# Side-chain changes in a minibinder for an Enterobacterales Ig domain-containing protein

The target was an Ig domain-containing protein from Enterobacterales.

Target sequence: MPEQKMEITDEQFANFTGTMFNTSFTKSVSDAPMTEYRQNRLTACFKSKPYVDAAAVIHVQSVTVAPKTATVLVGDTVQLGGSIKPDDATDRSYHWVTEDSGIATVDVSGLVTGIAEGSVKIRLVANDGSVSGEAAITVNNPETVQV

Starting binder: NHVSMRYDPKRGHLYVKGPGDSVANFVKDIKALDFSKFPKEMREAIEMMLLFLEPVGDDLDLITMDHGGYRVIALANKEKNTLTMNVLKLN

Computed backbone of the complex, before any changes:
Amino acid sequence: MPEQKMEITDEQFANFTGTMFNTSFTKSVSDAPMTEYRQNRLTACFKSKPYVDAAAVIHVQSVTVAPKTATVLVGDTVQLGGSIKPDDATDRSYHWVTEDSGIATVDVSGLVTGIAEGSVKIRLVANDGSVSGEAAITVNNPETVQV
Amino acid sequence: NHVSMRYDPKRGHLYVKGPGDSVANFVKDIKALDFSKFPKEMREAIEMMLLFLEPVGDDLDLITMDHGGYRVIALANKEKNTLTMNVLKLN
Repeated sequence: MPEQKMEITDEQFANFTGTMFNTSFTKSVSDAPMTEYRQNRLTACFKSKPYVDAAAVIHVQSVTVAPKTATVLVGDTVQLGGSIKPDDATDRSYHWVTEDSGIATVDVSGLVTGIAEGSVKIRLVANDGSVSGEAAITVNNPETVQV
Repeated sequence: NHVSMRYDPKRGHLYVKGPGDSVANFVKDIKALDFSKFPKEMREAIEMMLLFLEPVGDDLDLITMDHGGYRVIALANKEKNTLTMNVLKLN
């Protein structure tokens, strides 16, 4: 059990402000994260749950993909990379999306494979709020390359 | 009834002391005391502390609770084998 703030949810003990189990509480919420030992003592005596402070969530603000443009031949690959800001965003997880897999595919690492001649956007999408960045990929047949 | 009670009317401080053998007996003995002469908010704070003491039981070490303008402190002294409850008016 992780160290975490705890909330006493027992209705008859609502709004507890004081100290118990060497832990201070304000309006039934522990003032600091509690050790596993102290959480167990609390839960043995009172209905309680982990307290999640929604105001502490740091949302993703932007996603950047690099390179922003690339050209690849059919059957060849190009590696994309990306970054998420701010660096301390709470959920920094993401996934890659191709807008047309018939033109180019992308794997979980951002490796793009050219499939057929055309142009397509590849996006890096943050799972928090679906903020994204993109790259424009042009796929050429080898015979279309000019000397 | 094995608890003693002392009240300082100048400060509004109440002190209750009893044997440390059983928190359940301490609570029972306090419930048998007459609090009708004290302010309503003070009686409510005492009742709230007694409610907290019941599930904690003999695991009691120290509970401090602010309720209704009063601070209630319940303490187990294992060295002296005593239980105490202090009720202090907050300014």

Every structure and outcome described here comes from computational prediction, and none was measured.

## Design 1

With tryptophan in place of the binder's Phe52 and tyrosine in place of Asp59, this design scored far below the baseline, the starting binder. Phe52, on the binder's second helix, had nestled among the target's Phe13, Phe16, Met20 and Phe46. Asp59, in a loop, had held the target's Arg41 through a salt bridge and a backbone hydrogen bond. The variant had no reliable predicted pose, and either the larger ring or the lost charge could have been responsible.

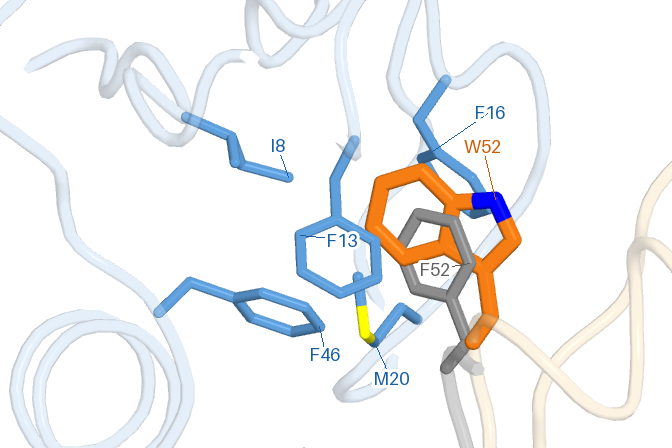
Tryptophan in place of Phe52 near the target's Phe13, Phe16, Met20 and Phe46, with the old side chain gray, the new one orange and target residues blue. Dashes in these pictures mark polar contacts in a single prediction; the discussion ignores those that don't recur across predictions.

## Design 2

Asparagine in place of Ile63 and phenylalanine in place of Met65 together scored far below the baseline. From the binder's third strand, Ile63 had rested on the target's Met20, and Met65 on its Phe16. One greasy side chain became polar and the other bulky and rigid, and no convincing complex emerged.

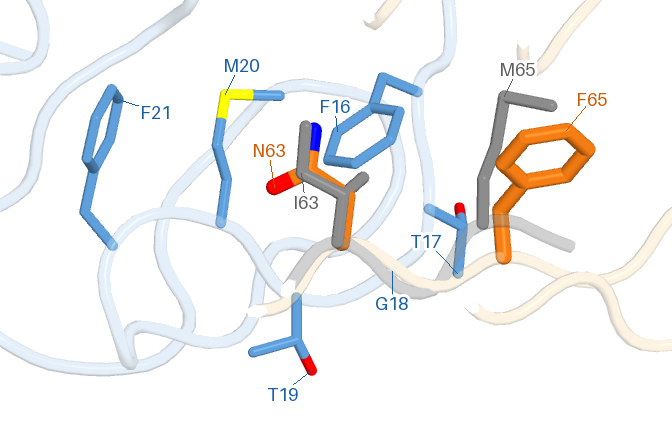
Asparagine in place of Ile63 and phenylalanine in place of Met65, beside target residues Phe16 through Phe21.

## Design 3

Glutamine in place of Leu62, along with leucine in place of Thr64, scored above the baseline. On the third strand, residue 62 still only brushed the target's Thr19, Met20 and Phe21, and residue 64 kept its backbone hydrogen bond to Thr19. What was new lay in the neighboring loop, where the binder's Asp61 formed a salt bridge with the target's Arg41. That pairing may explain the gain, though neither change could be credited alone. Both were carried into the new baseline.

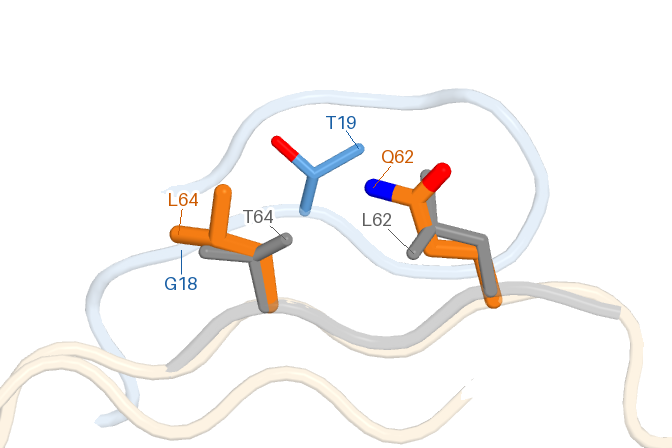
Glutamine in place of Leu62 and leucine in place of Thr64, with the target's Gly18 and Thr19.

## Design 4

Tyrosine in place of Leu51, on the binder's second helix, scored far below the baseline. Both side chains merely grazed the target's Phe13, so the contacts did not explain the drop.

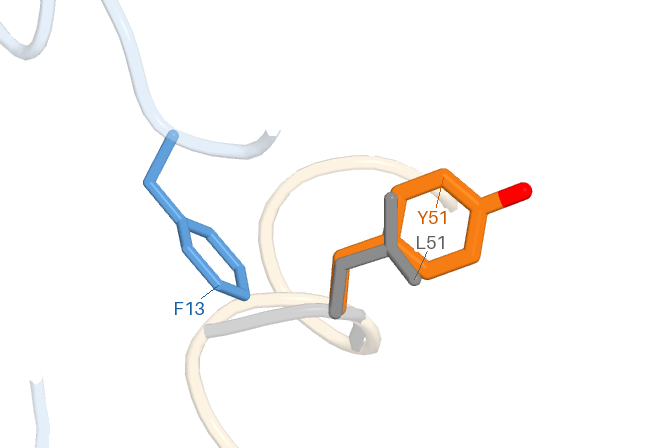
Tyrosine in place of Leu51, next to the target's Phe13.

## Design 5

The binder with isoleucine in place of Asp61 scored far below the baseline. An uncharged isoleucine could not keep the salt bridge to the target's Arg41 and hardly reached that residue. The binder's Asp59 lost its own bridge to Arg41 too, suggesting that the change had unsettled the acidic loop.

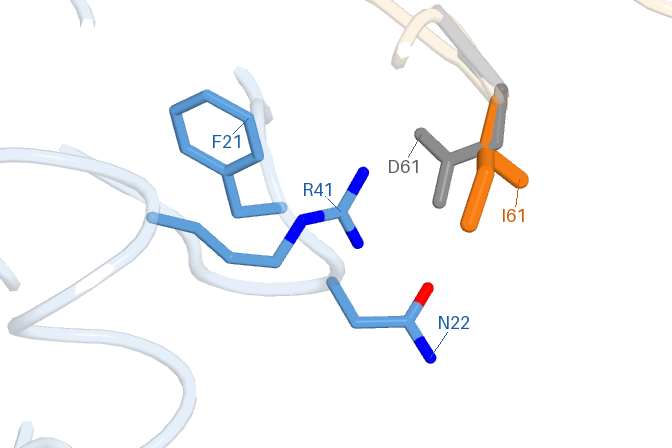
Isoleucine in place of Asp61, with the target's Phe21, Asn22 and Arg41.

## Design 6

This design put glutamine in place of the binder's Asn1 and threonine in place of Leu64, and it scored far below the baseline. Residue 1 had no lasting contact with the target in either form, while the backbone bond from residue 64 to the target's Thr19 survived. Returning to threonine was the likelier cause, given its place at the interface, but the contacts offered no mechanism and the change was not isolated.

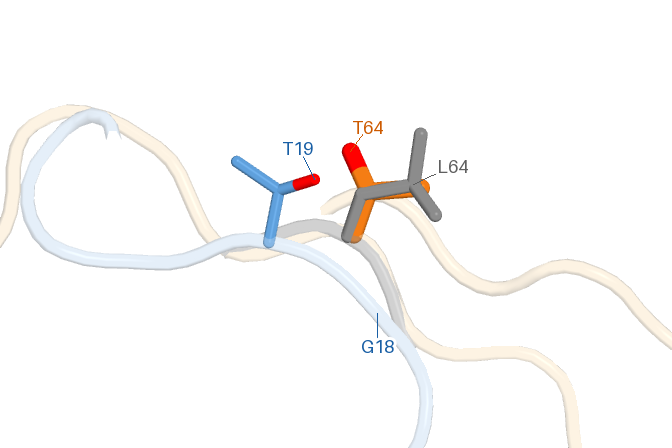
Threonine in place of Leu64, beside the target's Gly18 and Thr19.

## Design 7

Alanine in place of the binder's Asp61 scored below the baseline. The salt bridge to the target's Arg41 disappeared, and the methyl group found no stable contact to replace it. The penalty was milder than with isoleucine, perhaps because Asp59 kept its bridge this time.

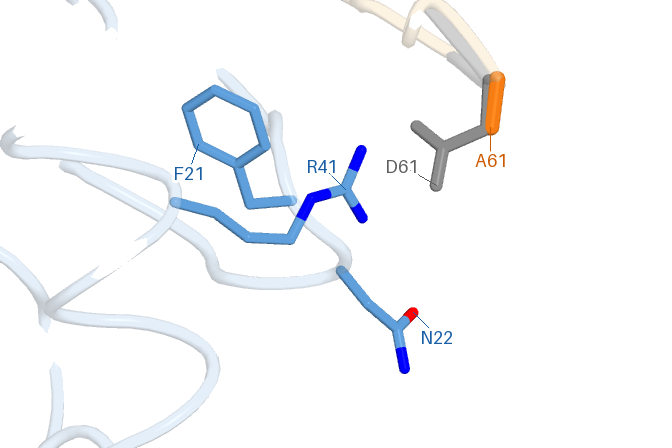
Alanine in place of Asp61, shown with the target's Phe21, Asn22 and Arg41.

## Design 8

With serine in place of Met65, the binder scored far below the baseline. Methionine had lain against the target's Phe16, whereas the short, polar serine only skimmed Phe16, Thr17 and Gly18. Elsewhere, the binder's Pro55 lost its packing with the target's Phe13, and Asp61 its bridge to Arg41. The long nonpolar side chain apparently helped seat the wider interface.

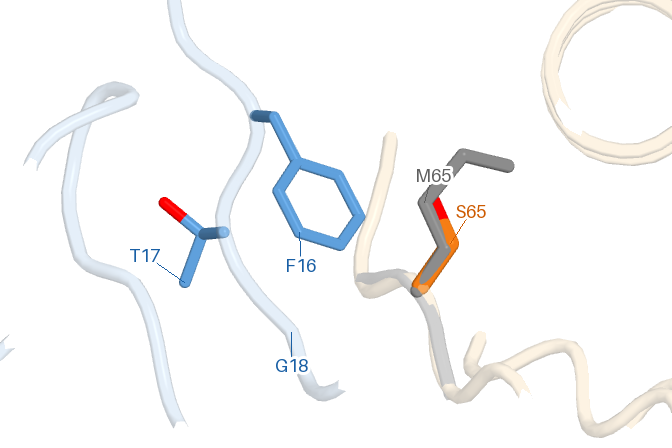
Serine in place of Met65, near the target's Phe16, Thr17 and Gly18.

## Design 9

Glutamate in place of Leu51 came with tyrosine in place of Phe52, and the pair scored far below the baseline. Glu51 brought a charge to the fringe of the target's Gln12 and Phe13, with little contact to either. Tyr52 still packed against the target's Phe13, Phe16 and Phe46 and added a hydrogen bond to the Phe13 backbone, but it no longer lay against Met20. This design alone could not divide the cost between them.

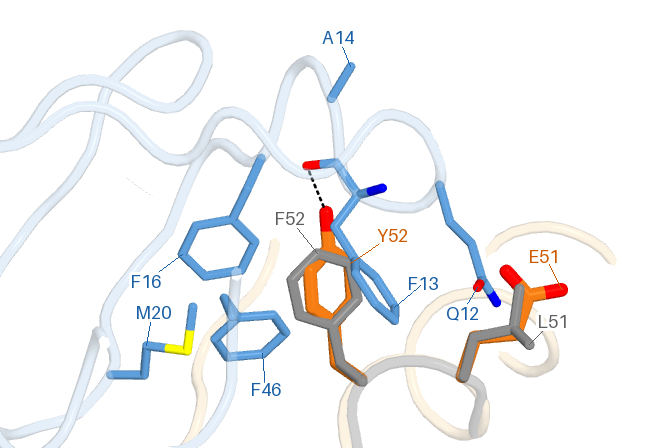
Glutamate in place of Leu51 and tyrosine in place of Phe52, with the target's Gln12, Phe13, Phe16, Met20 and Phe46.

## Design 10

Combining lysine in place of Phe52 with proline in place of Leu64 gave a design that scored far below the baseline. Its position on the target could not be predicted with confidence. Lysine put a charge where a ring had met the target's hydrophobic cluster, and proline, which lacks an amide hydrogen, is poorly suited to backbone pairing with the target's Thr19. Either might have sufficed.

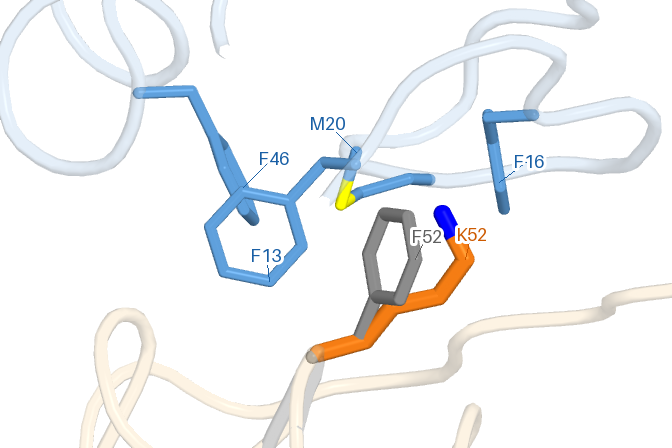
Lysine in place of Phe52, overlaid on the baseline's pose among the target's Phe13, Phe16, Met20 and Phe46.

## Design 11

Glutamate in place of the binder's Asp61 scored about level with the baseline. The longer acid preserved the salt bridge to the target's Arg41. Taken with the isoleucine and alanine results, this suggested that charge mattered more here than exact length. Aspartate stayed.

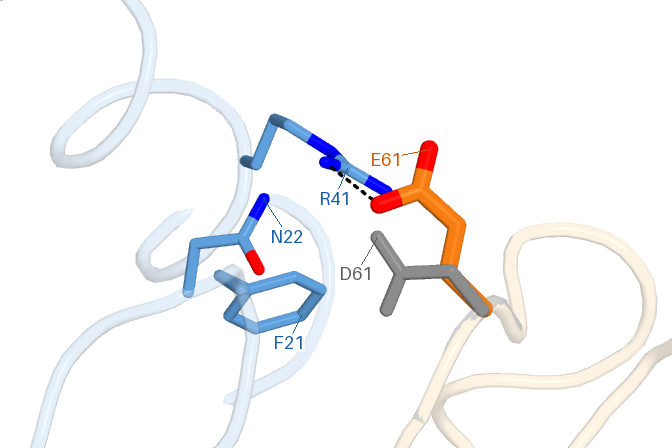
Glutamate in place of Asp61, alongside the target's Phe21, Asn22 and Arg41.

## Design 12

On its own, tyrosine in place of the binder's Phe52 scored below the baseline. It again gained a hydrogen bond to the backbone of the target's Phe13 and gave up packing on Met20. Accommodating the hydroxyl probably cost the ring some of its fit. Design 9 differed only by Glu51 and fell further, which implied that the glutamate had added a penalty of its own.

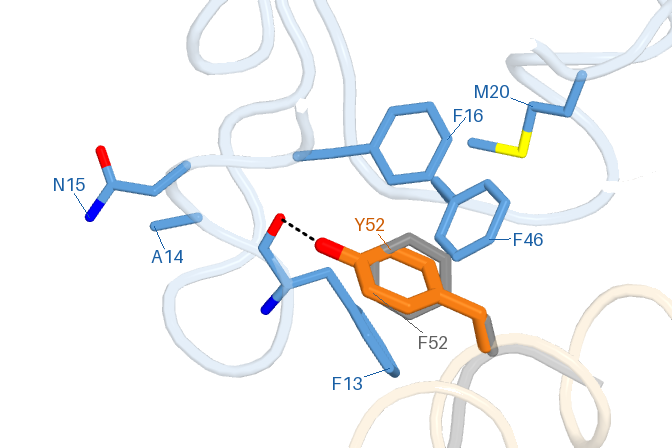
Tyrosine in place of Phe52, with the target's Phe13, Phe16, Met20 and Phe46.

## Design 13

When the second helix carried alanine in place of Pro55, the binder scored above the baseline. Alanine packed against the target's Phe13 and Phe46 just as proline had, and the binder's Leu51 now settled onto the target's Gln12 and Phe13. Proline interrupts helical hydrogen bonding, so alanine may have let the helix lie more snugly. The baseline now included Gln62, Leu64 and Ala55.

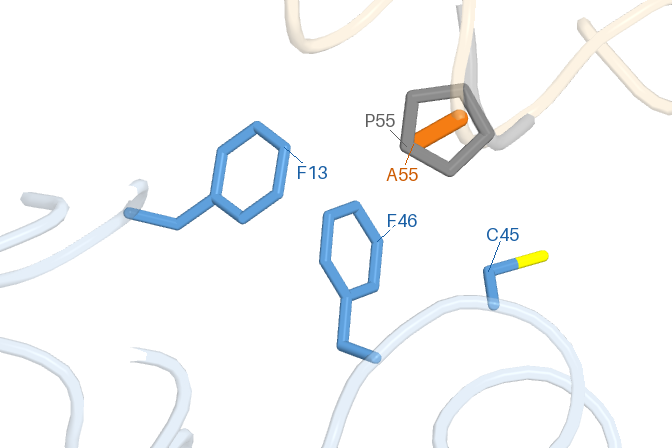
Alanine in place of Pro55, near the target's Phe13, Cys45 and Phe46.

## Design 14

Glutamine in place of both Met48 and Val56 scored far below the baseline, and the prediction settled on no dependable pose. On the binder's second helix, Met48 had made only glancing contact with the target's Gln12, whereas Val56 had pressed against its Phe21 and Phe46. A polar amide beside those rings seemed the likelier problem, although Met48 could also have supported the binder's fold.

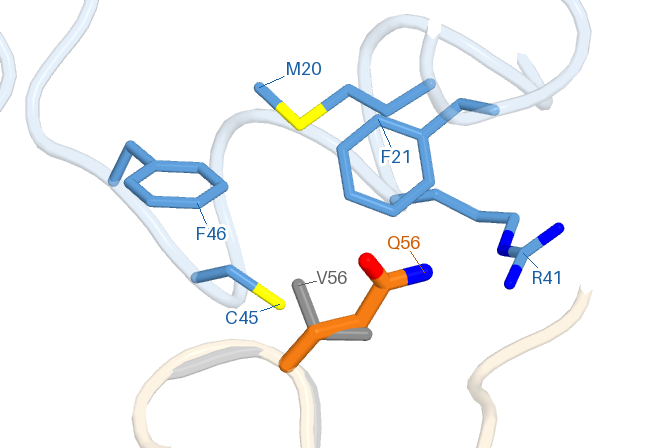
Glutamine in place of Val56, with the target's Phe21, Arg41, Cys45 and Phe46.

## Design 15

With lysine in place of Leu51, the binder scored neither clearly above nor clearly below the baseline. Lysine kept the packing against the target's Phe13, presumably through its hydrocarbon stem, but lost that against Gln12. A flexible chain with its charge at the far tip may suit this spot better than tyrosine's ring or the shorter, acidic glutamate, though those were tried on an earlier baseline. Leucine was retained.

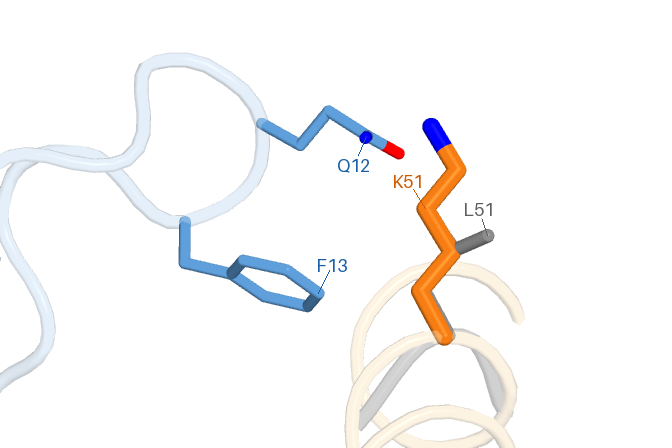
Lysine in place of Leu51, beside the target's Gln12 and Phe13.

## Design 16

Alanine in place of the binder's Val56, plus isoleucine in place of Met65, scored far below the baseline. No trustworthy pose was found, although both replacements were nonpolar. Alanine offered less surface to the target's Phe21 and Phe46, and branched isoleucine may have lacked methionine's reach toward Phe16. Their effects could not be separated.

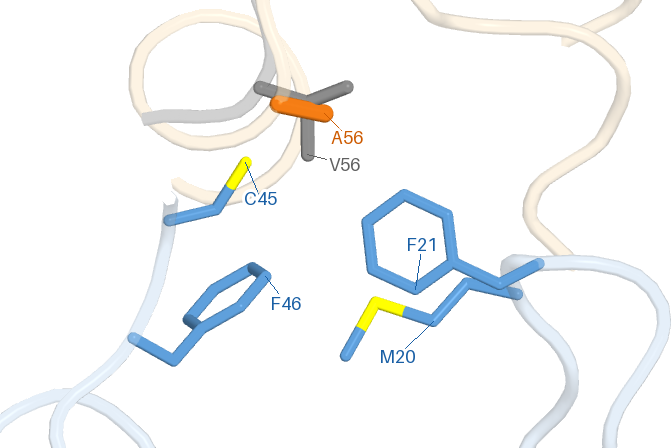
Alanine in place of Val56, with the target's Met20, Phe21, Cys45 and Phe46.

## Design 17

The third strand received methionine in place of Gln62 and serine in place of Asp66, and the result scored far below the baseline. Met62 packed against the target's Thr19, which glutamine had only brushed, and Ser66 kept the backbone hydrogen bond to its Thr17. However, the binder's Ile63 lost its hold on the target's Phe16 and Met20. That loss plausibly outweighed the new contact, whichever change caused it.

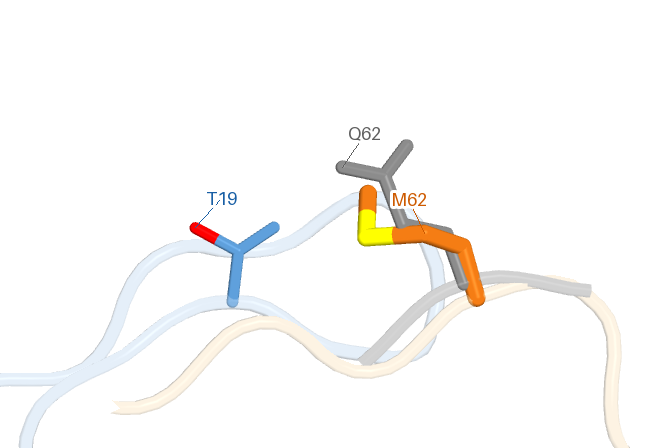
Methionine in place of Gln62, next to the target's Thr19.

## Design 18

Asparagine in place of the binder's Phe52 scored far below the baseline and left no credible predicted complex. A small polar amide was probably a poor substitute for the ring among the target's Phe13, Phe16, Met20 and Phe46. Every replacement tried here, alone or paired, had scored below phenylalanine.

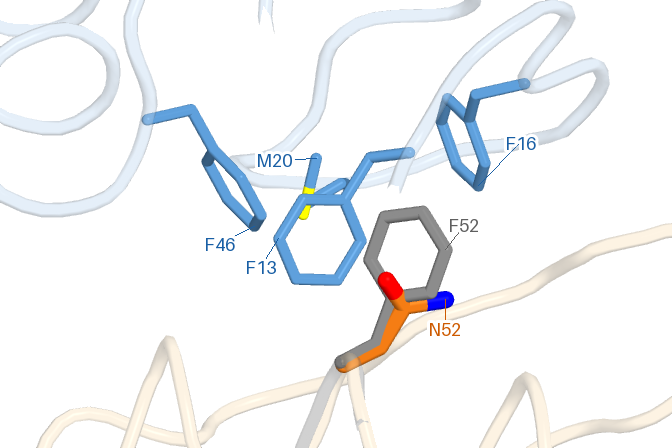
Asparagine in place of Phe52, superimposed on the baseline's pose with the target's Phe13, Phe16, Met20 and Phe46.

## What the predictions favor for this target

The best binder was design 13, with alanine in place of Pro55, glutamine in place of Leu62 and leucine in place of Thr64. It scored far above the starting binder, and its interface was predicted with confidence.

Final binder: NHVSMRYDPKRGHLYVKGPGDSVANFVKDIKALDFSKFPKEMREAIEMMLLFLEAVGDDLDQILMDHGGYRVIALANKEKNTLTMNVLKLN

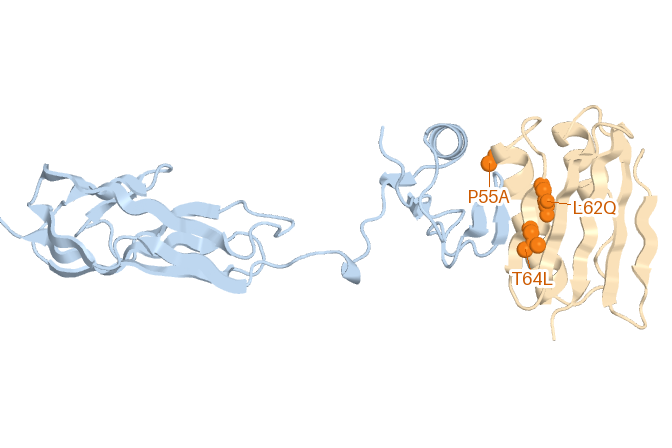
The whole final complex, with the target pale blue, the binder pale orange and the side chains that differ from the start as orange spheres.

On the binder's second helix, the predictions favored phenylalanine at 52, facing the target's Phe13, Phe16, Met20 and Phe46. Beside it, they favored alanine over proline at 55 and kept valine at 56 against the target's Phe21 and Phe46, though valine was only replaced in paired changes. Position 51 accepted leucine or lysine.

On the third strand, the binder's Ile63 and Met65 supplied nonpolar packing on the target's Phe16, with Ile63 also covering Met20. The backbones of Leu64 and Asp66 paired with the target's Thr19 and Thr17, and the combination of Gln62 and Leu64 was preferred.

In the connecting loop, the predictions favored acids near the target's Arg41. Asp59 held the salt bridge in the final model. Position 61 did best as aspartate or glutamate when tested, although its own bridge was not among the final model's main contacts.

The predictions argued against polar groups at 52, serine at 65, tyrosine or glutamate at 51, and nonpolar residues at 61. They also gave no support to trading established hydrophobic packing for a new hydrogen bond or a peripheral contact.